Nanobody substitutions against a Planctomycetota FeS-binding protein

The target is an FeS-binding protein from Planctomycetota.

Target sequence: MSPRKFFCTFPQERISEPIISHTLGEKFGVVPNIRAASIDDAVALVAVEIEGDPEQIEKAVAYLVEKGVKVEEMAADGENPSA

Starting nanobody, numbered sequentially along the chain: QVQLVESGGGLVQAGGSLRLSCAASGSISNAMLLGWYRQAPGKQRELVAVILMRRQIEYADSVEGRSTISSDNAKNTVYLQLSSLKPEDTAVYYCNARFLDESDGWRIYKYWGQGTQVTVSS

Backbone model:
Amino acid sequence: MSPRKFFCTFPQERISEPIISHTLGEKFGVVPNIRAASIDDAVALVAVEIEGDPEQIEKAVAYLVEKGVKVEEMAADGENPSA
Amino acid sequence: QVQLVESGGGLVQAGGSLRLSCAASGSISNAMLLGWYRQAPGKQRELVAVILMRRQIEYADSVEGRSTISSDNAKNTVYLQLSSLKPEDTAVYYCNARFLDESDGWRIYKYWGQGTQVTVSS
């Protein structure tokens, strides 16, 4: 399964919660890998790769949105996926 | 490296309007976040408005309905239109841009301008 890449924006009230580092794996059995983060006291931007069952990834994304996280899926370089 | 330079600040009477501009030295079309923050004396820097990837826009509650953030990617410029200004809007306004660089291990680079002063008198 190819990992799916997401860009997440956490509002200030959610910055301290370990949602990506713990909860997604525990609730959905997906493997999140945080690639980059830019955090200040107003917003947290997190680039994450999520690996797992496609249906569970969709549930994980829905959970993030329910918690107030703005989630955008990053396009793979899909227009040129060939070797 | 991207340099950000704000302009358009000044003294304005309450109820007035200002348009702030932030000129970037490079392309902003791929920015993950383009935003305006402000800091009043003795206070923490706070969010005003941001444009996120895919044109999602967020406003702080204190300015919602009284501000508009936009960008002109051809001019590499971010704008903040402020209206119905109040004395509590007095602050230094800062432009912020954040970029994701996937080629170097997914780094997010953050750039700030030097700020432009907005002073609202009653």

All structures and binding outcomes here are computational predictions, not measurements.

The first round makes G105L in the nanobody's CDR3, and computed binding is essentially unchanged. Gly105 only grazes the target's Arg35, and the variant cannot be placed reliably enough to say what leucine does. The starting design remains the baseline.

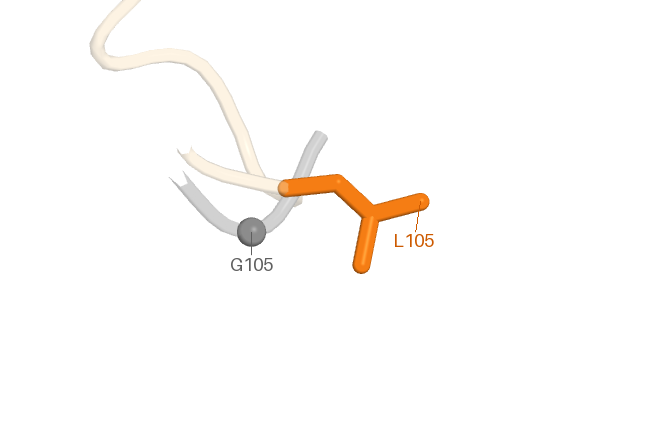
G105L, with no target residue close enough to draw; close-ups show old side chains in gray, new ones in orange and target residues in blue. Throughout, dashed lines are the polar contacts of just the one model drawn; the text follows the consensus of the predictions, so the two can differ.

Next comes R98L/L100I/E102W/I108V, all in CDR3, and computed binding goes down. In the baseline, Arg98 forms a salt bridge with the target's Asp40, Leu100 and Glu102 rest against its Met74, and Ile108 covers its Ala36 to Ser38 and Leu45. Leucine cannot keep that salt bridge, a plausible cost, but the pose is uncertain and no single substitution can be blamed. The set is dropped.

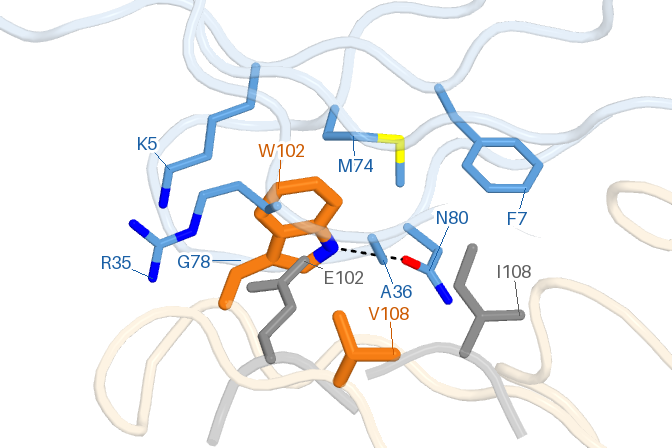
E102W and I108V, with target residues including Lys5, Phe7, Arg35 and Met74.

M53S, in CDR2, leaves computed binding about level and is not kept. Met53 lies against the target's Phe7, and a small, polar serine offers that ring less. There is no trustworthy pose for the variant, but the methionine seems dispensable.

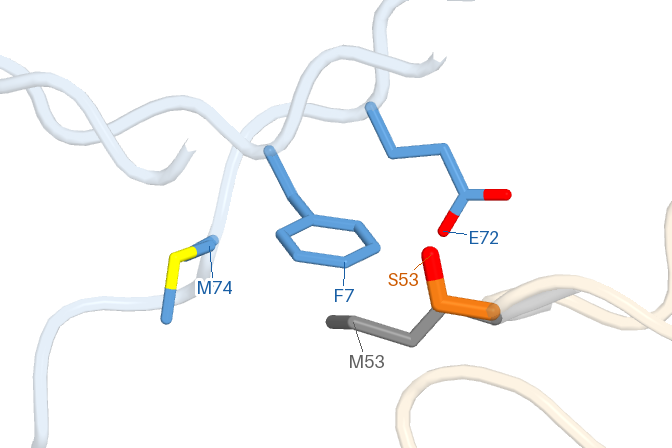
M53S laid onto the earlier design's pose, with target Phe7, Glu72 and Met74.

With M53F/R54K/W106Y/I108L, computed binding again holds steady. Phe53 reaches the target's Lys70 and Glu72 as well as Phe7, while Lys54 loses the arginine's contact with Glu72. In CDR3, Tyr106 keeps the tryptophan's contacts with target Arg35, Ala47 and Met74, gives up Lys5 and hydrogen-bonds to Glu49. Leu108 trades target Leu45 for Phe7. Gains and losses may cancel, and the baseline stands.

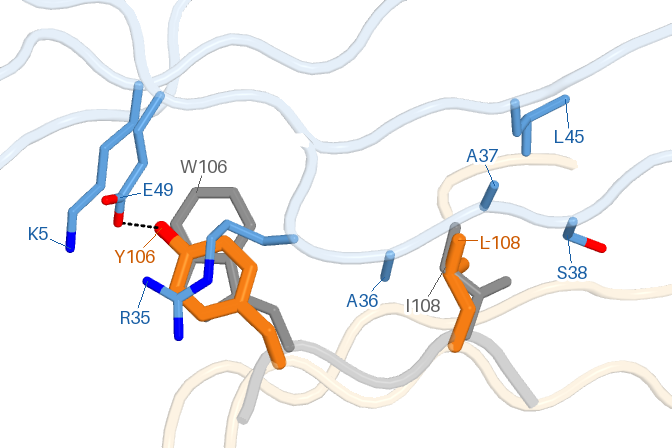
W106Y and I108L, with target residues including Lys5, Arg35, Leu45 and Glu49.

M53P sends computed binding up. Proline keeps the contact with the target's Phe7 and adds Pro81 in its C-terminal tail. CDR1 engages that tail too: Met32 meets Pro81, and Ser29 and Ala31 make hydrogen bonds involving backbone with target Ser82 and Ala83. A compact, rigid residue may leave room for the tail to settle. This becomes the baseline.

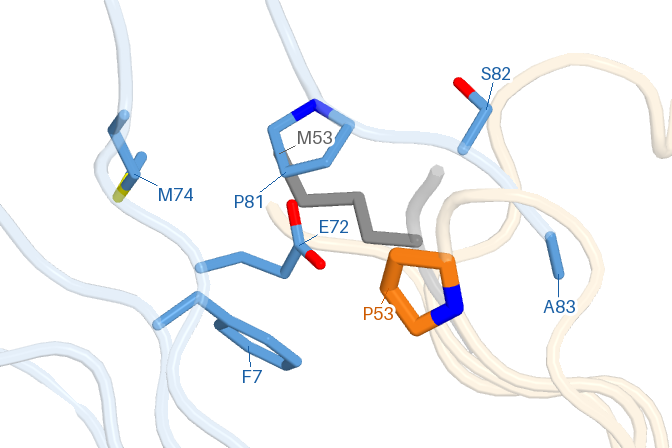
M53P, with target Phe7, Glu72, Met74 and Pro81 to Ala83.

Computed binding falls steeply with I51M/P53E/I108D/K110M, which is discarded. Beforehand, Ile51 touches the target's Ala83, Pro53 its Phe7 and Pro81, and Ile108 the patch around its Ala37 and Leu45, while Lys110 skims Ser38 and Ile39. No dependable pose emerges. Putting carboxylates at two nonpolar contacts is a likely cause, since burying a charge means stripping away its water.

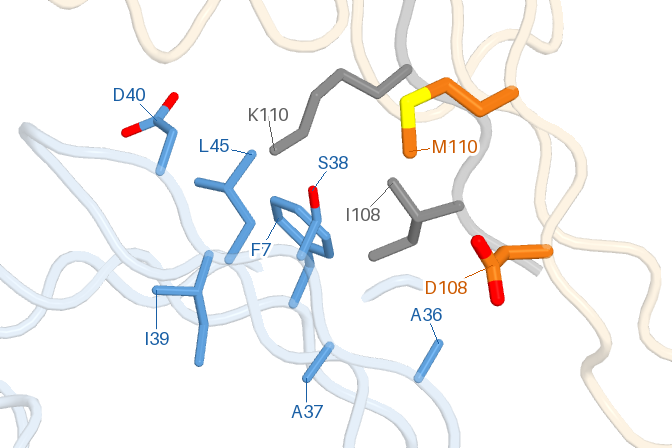
I108D and K110M, with target Phe7, Ala36 to Asp40 and Leu45.

R55Q, in CDR2, makes no real difference to computed binding. Arg55 brushes the target's Ser82 and Ala83, and glutamine hydrogen-bonds to the Ala83 backbone. An exposed bond like this may be worth little more than one to water, and arginine stays.

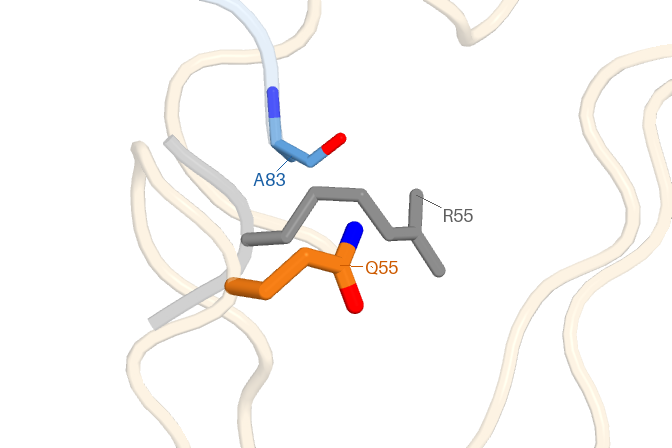
R55Q, with target Ala83.

Computed binding rises with M32K, in CDR1. Like methionine, lysine lays its aliphatic stem against the target's Phe7, but its charged tip adds a salt bridge with Glu72. The pose shifts, and the tail contacts of the nanobody's Ser29, Ala31 and Leu34 disappear, as does position 32's contact with Pro81. The new charge pair may outweigh those losses. Lys32 joins Pro53 in the baseline.

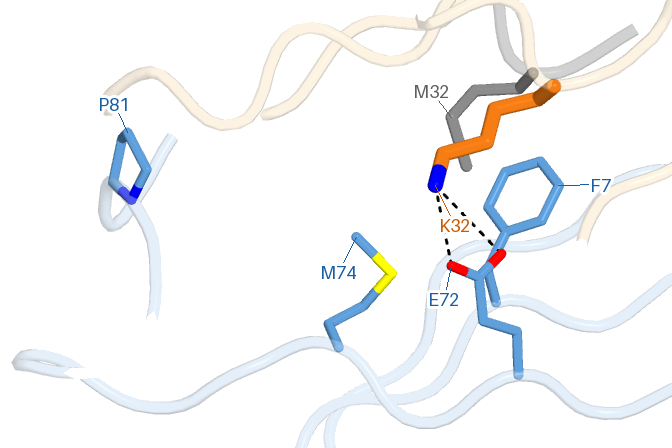
M32K, with target Phe7, Glu72, Met74 and Pro81.

E102M, in CDR3, drives computed binding sharply up and is carried forward. Glu102 sits against the target's Met74; methionine keeps that contact and also reaches Lys5, while the nanobody's Gln56 comes to rest on target Lys70. The likely explanation is that a flexible, nonpolar side chain suits a methionine neighbor much better than a carboxylate does.

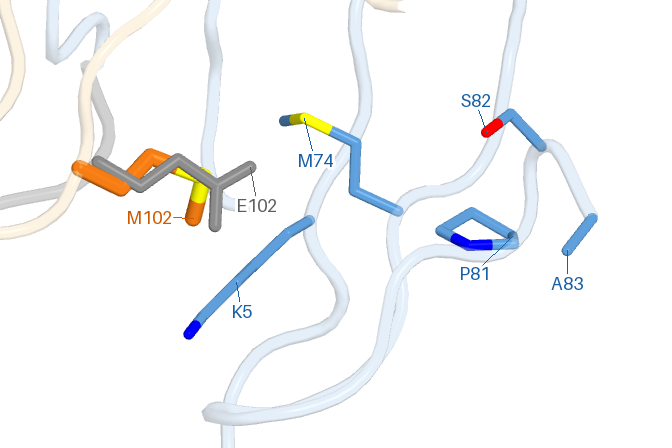
E102M, with target Lys5, Met74 and Pro81 to Ala83.

After Q56Y, in CDR2, computed binding stays about where it was. Tyrosine leans on the target's Lys70 as glutamine does, and the nanobody's Pro53 firms up against Phe7. The ring finds no new partner, and the baseline is unchanged.

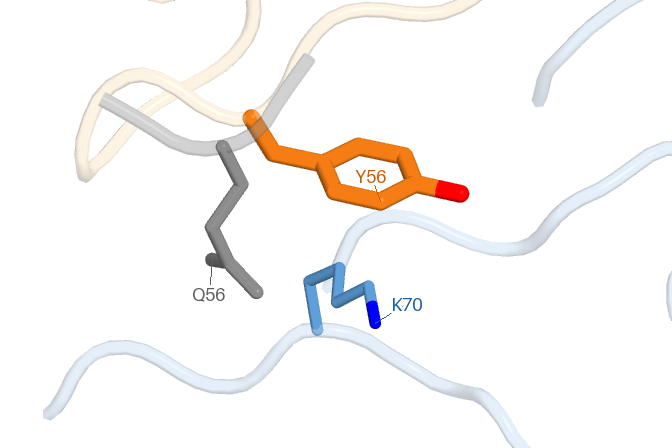
Q56Y, with target Lys70.

L33M/R54Y/Q56M/E58K lowers computed binding and is set aside. Met33 adds the target's Val43 to Leu45, Tyr54 finds Glu72 where arginine has no stable partner, and Met56 adds Thr9 to Lys70. Lys58 swaps the glutamate's faint contact with target Lys70 for a hydrogen bond to the Ala42 backbone. These added contacts do not explain the decline, though reversing a charge near Lys70 could contribute.

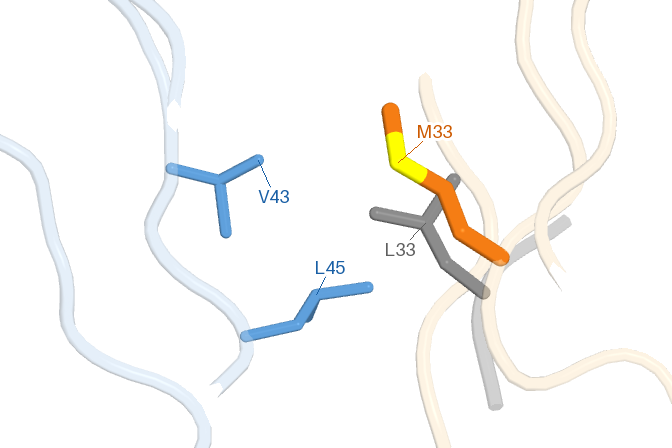
L33M, with target Val43 and Leu45.

P53A has no appreciable effect on computed binding. In this baseline, Pro53 only skirts the target's Phe7, Thr9 and Glu72, and alanine just reaches Glu72. The proline ring therefore seems inessential in this pose, although it is retained.

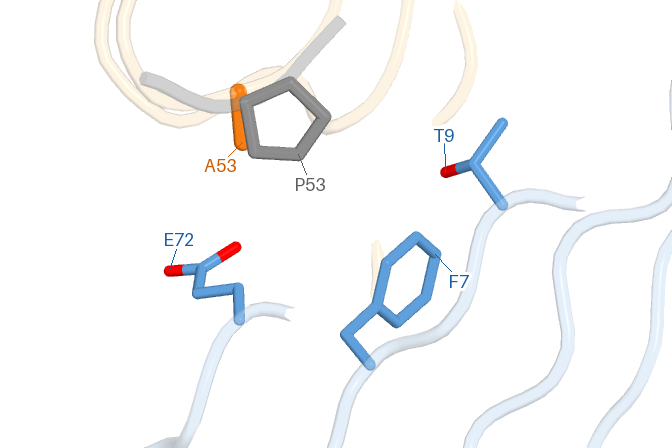
P53A, with target Phe7, Thr9 and Glu72.

R55H likewise leaves computed binding flat. Neither arginine nor histidine holds a lasting contact with the target, which fits the indifference to glutamine here. Arg55 remains.

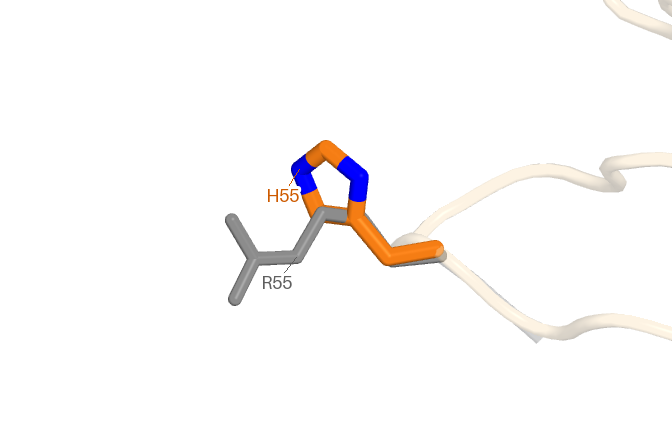
R55H, with no target residue close enough to draw.

With K32R, computed binding is much the same. Arginine keeps the contact with the target's Phe7 but exchanges the Glu72 salt bridge for a hydrogen bond to the Pro81 backbone. The nanobody's Ser29, Ala31 and Ile51 engage the tail, while its Ile108 leaves Phe7. The two arrangements appear comparable, and the baseline keeps lysine.

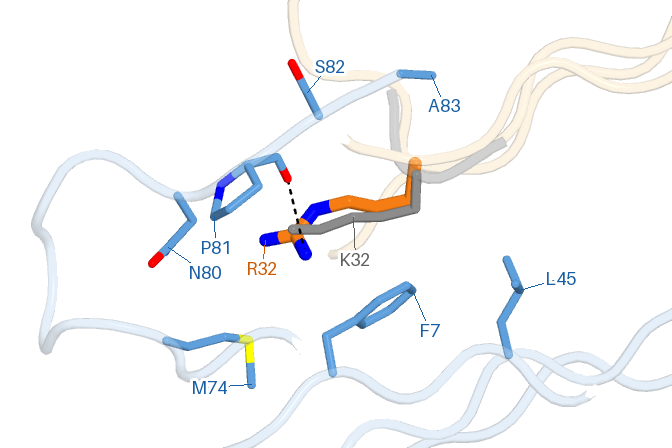
K32R, with target residues including Phe7, Met74 and Pro81.

L100F, in CDR3, brings computed binding down. Leu100 fits among the target's Phe7, Ala47 and Met74. The larger ring leaves Met74 and spreads over Ala36 to Ser38 and Leu45, ground that the nanobody's Ile108 already covers. Pro53 and Met102 gain contacts, but Arg98 loses target Leu45, Trp106 loses Met74 and Ile108 loses Phe7. Phenylalanine seems to crowd its own neighbors, and leucine stays.

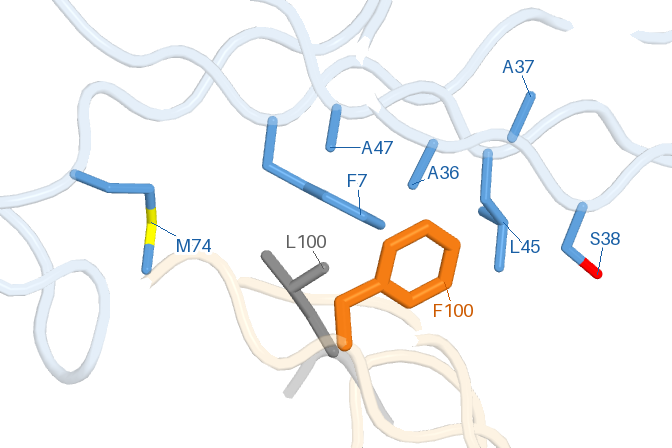
L100F, with target Phe7, Ala36 to Ser38, Leu45, Ala47 and Met74.

P53D/E58P/L100R/I108V produces a large drop in computed binding and is not adopted. Pro53 and Glu58 touch the target only lightly, whereas Leu100 and Ile108 together cover its Phe7, Leu45 and Ala47. With no reliable pose, the cause is open, but a bulky, charged arginine in Leu100's snug nonpolar site is a strong suspect.

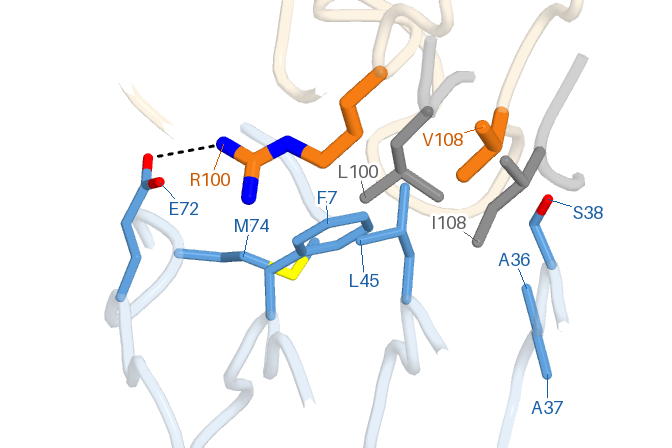
I108V and L100R, with target residues including Phe7, Leu45 and Met74.

Computed binding goes up with Q56Y/I57R/G105Y/Y109E, and the set enters the baseline. Tyr56 keeps the contact with the target's Lys70, while position 57 in CDR2 and positions 105 and 109 in CDR3 make no persistent contact before or after. Ser29 and Ala31 regain their bonds to the target's tail, and Lys32 turns from Glu72 to the Pro81 backbone. A similar rearrangement brought no gain with K32R, nor did Q56Y alone, so the contacts leave this improvement unexplained.

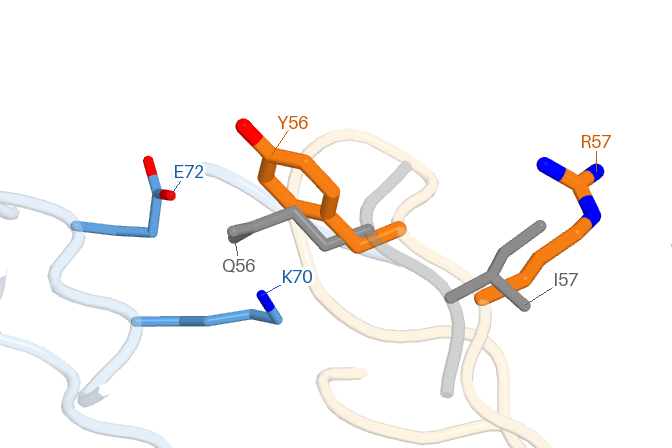
Q56Y and I57R, with target Lys70 and Glu72.

W106H cuts computed binding heavily and is rejected. Trp106 spans the target's Lys5, Arg35, Ala47, Glu49 and Met74, whereas histidine reaches only Arg35. The CDR1 bonds to the tail also go, and Lys32 returns to target Glu72. The smaller, more polar ring probably cannot cover this surface, much of which tyrosine did cover earlier.

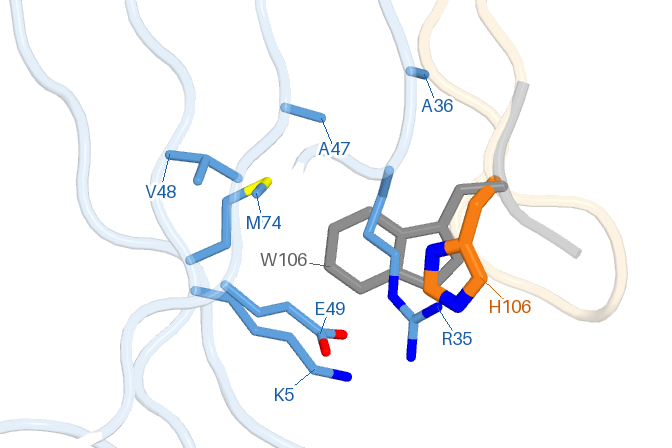
W106H, with target residues including Lys5, Arg35, Ala47, Glu49 and Met74.

The best design overall carries M32K/M53P/Q56Y/I57R/E102M/G105Y/Y109E. Its computed binding is far above that of the start, and its interface is predicted with confidence.

Final sequence: QVQLVESGGGLVQAGGSLRLSCAASGSISNAKLLGWYRQAPGKQRELVAVILPRRYREYADSVEGRSTISSDNAKNTVYLQLSSLKPEDTAVYYCNARFLDMSDYWRIEKYWGQGTQVTVSS

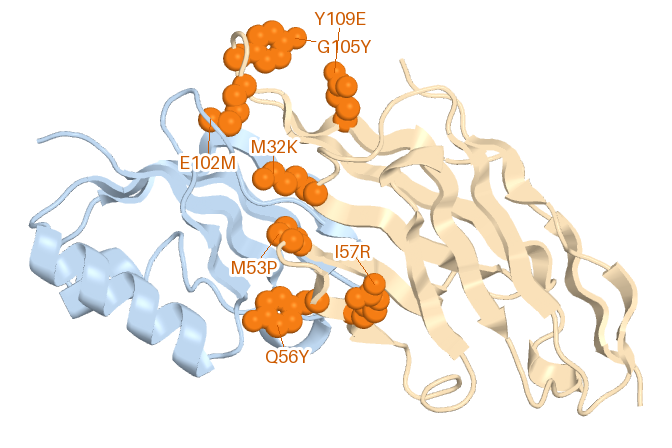
The final complex, with the target pale blue, the nanobody pale orange and side chains that differ from the start as orange spheres.

The predictions favor a binder that covers the target's strand surface around Phe7, Leu45 and Ala47, and neighboring Met74, with well-fitted nonpolar side chains. CDR3 carries most of this: leucine at 100, methionine at 102, a large aromatic at 106 and a branched aliphatic at 108. At the edges, the favored design pairs Arg98 with target Asp40, Glu58 with Lys70 and Arg54 with Glu72, although these pairs are never tested singly. Position 32 suits a long, basic residue that lies against target Phe7 and reaches Glu72 or the tail. Proline or alanine serves at 53, and 55 is permissive.

The predictions disfavor extra bulk at 100, a small ring at 106 and glutamate at 102. Charges at 53, 100 or 108 also look risky, though that evidence comes only from combined substitutions.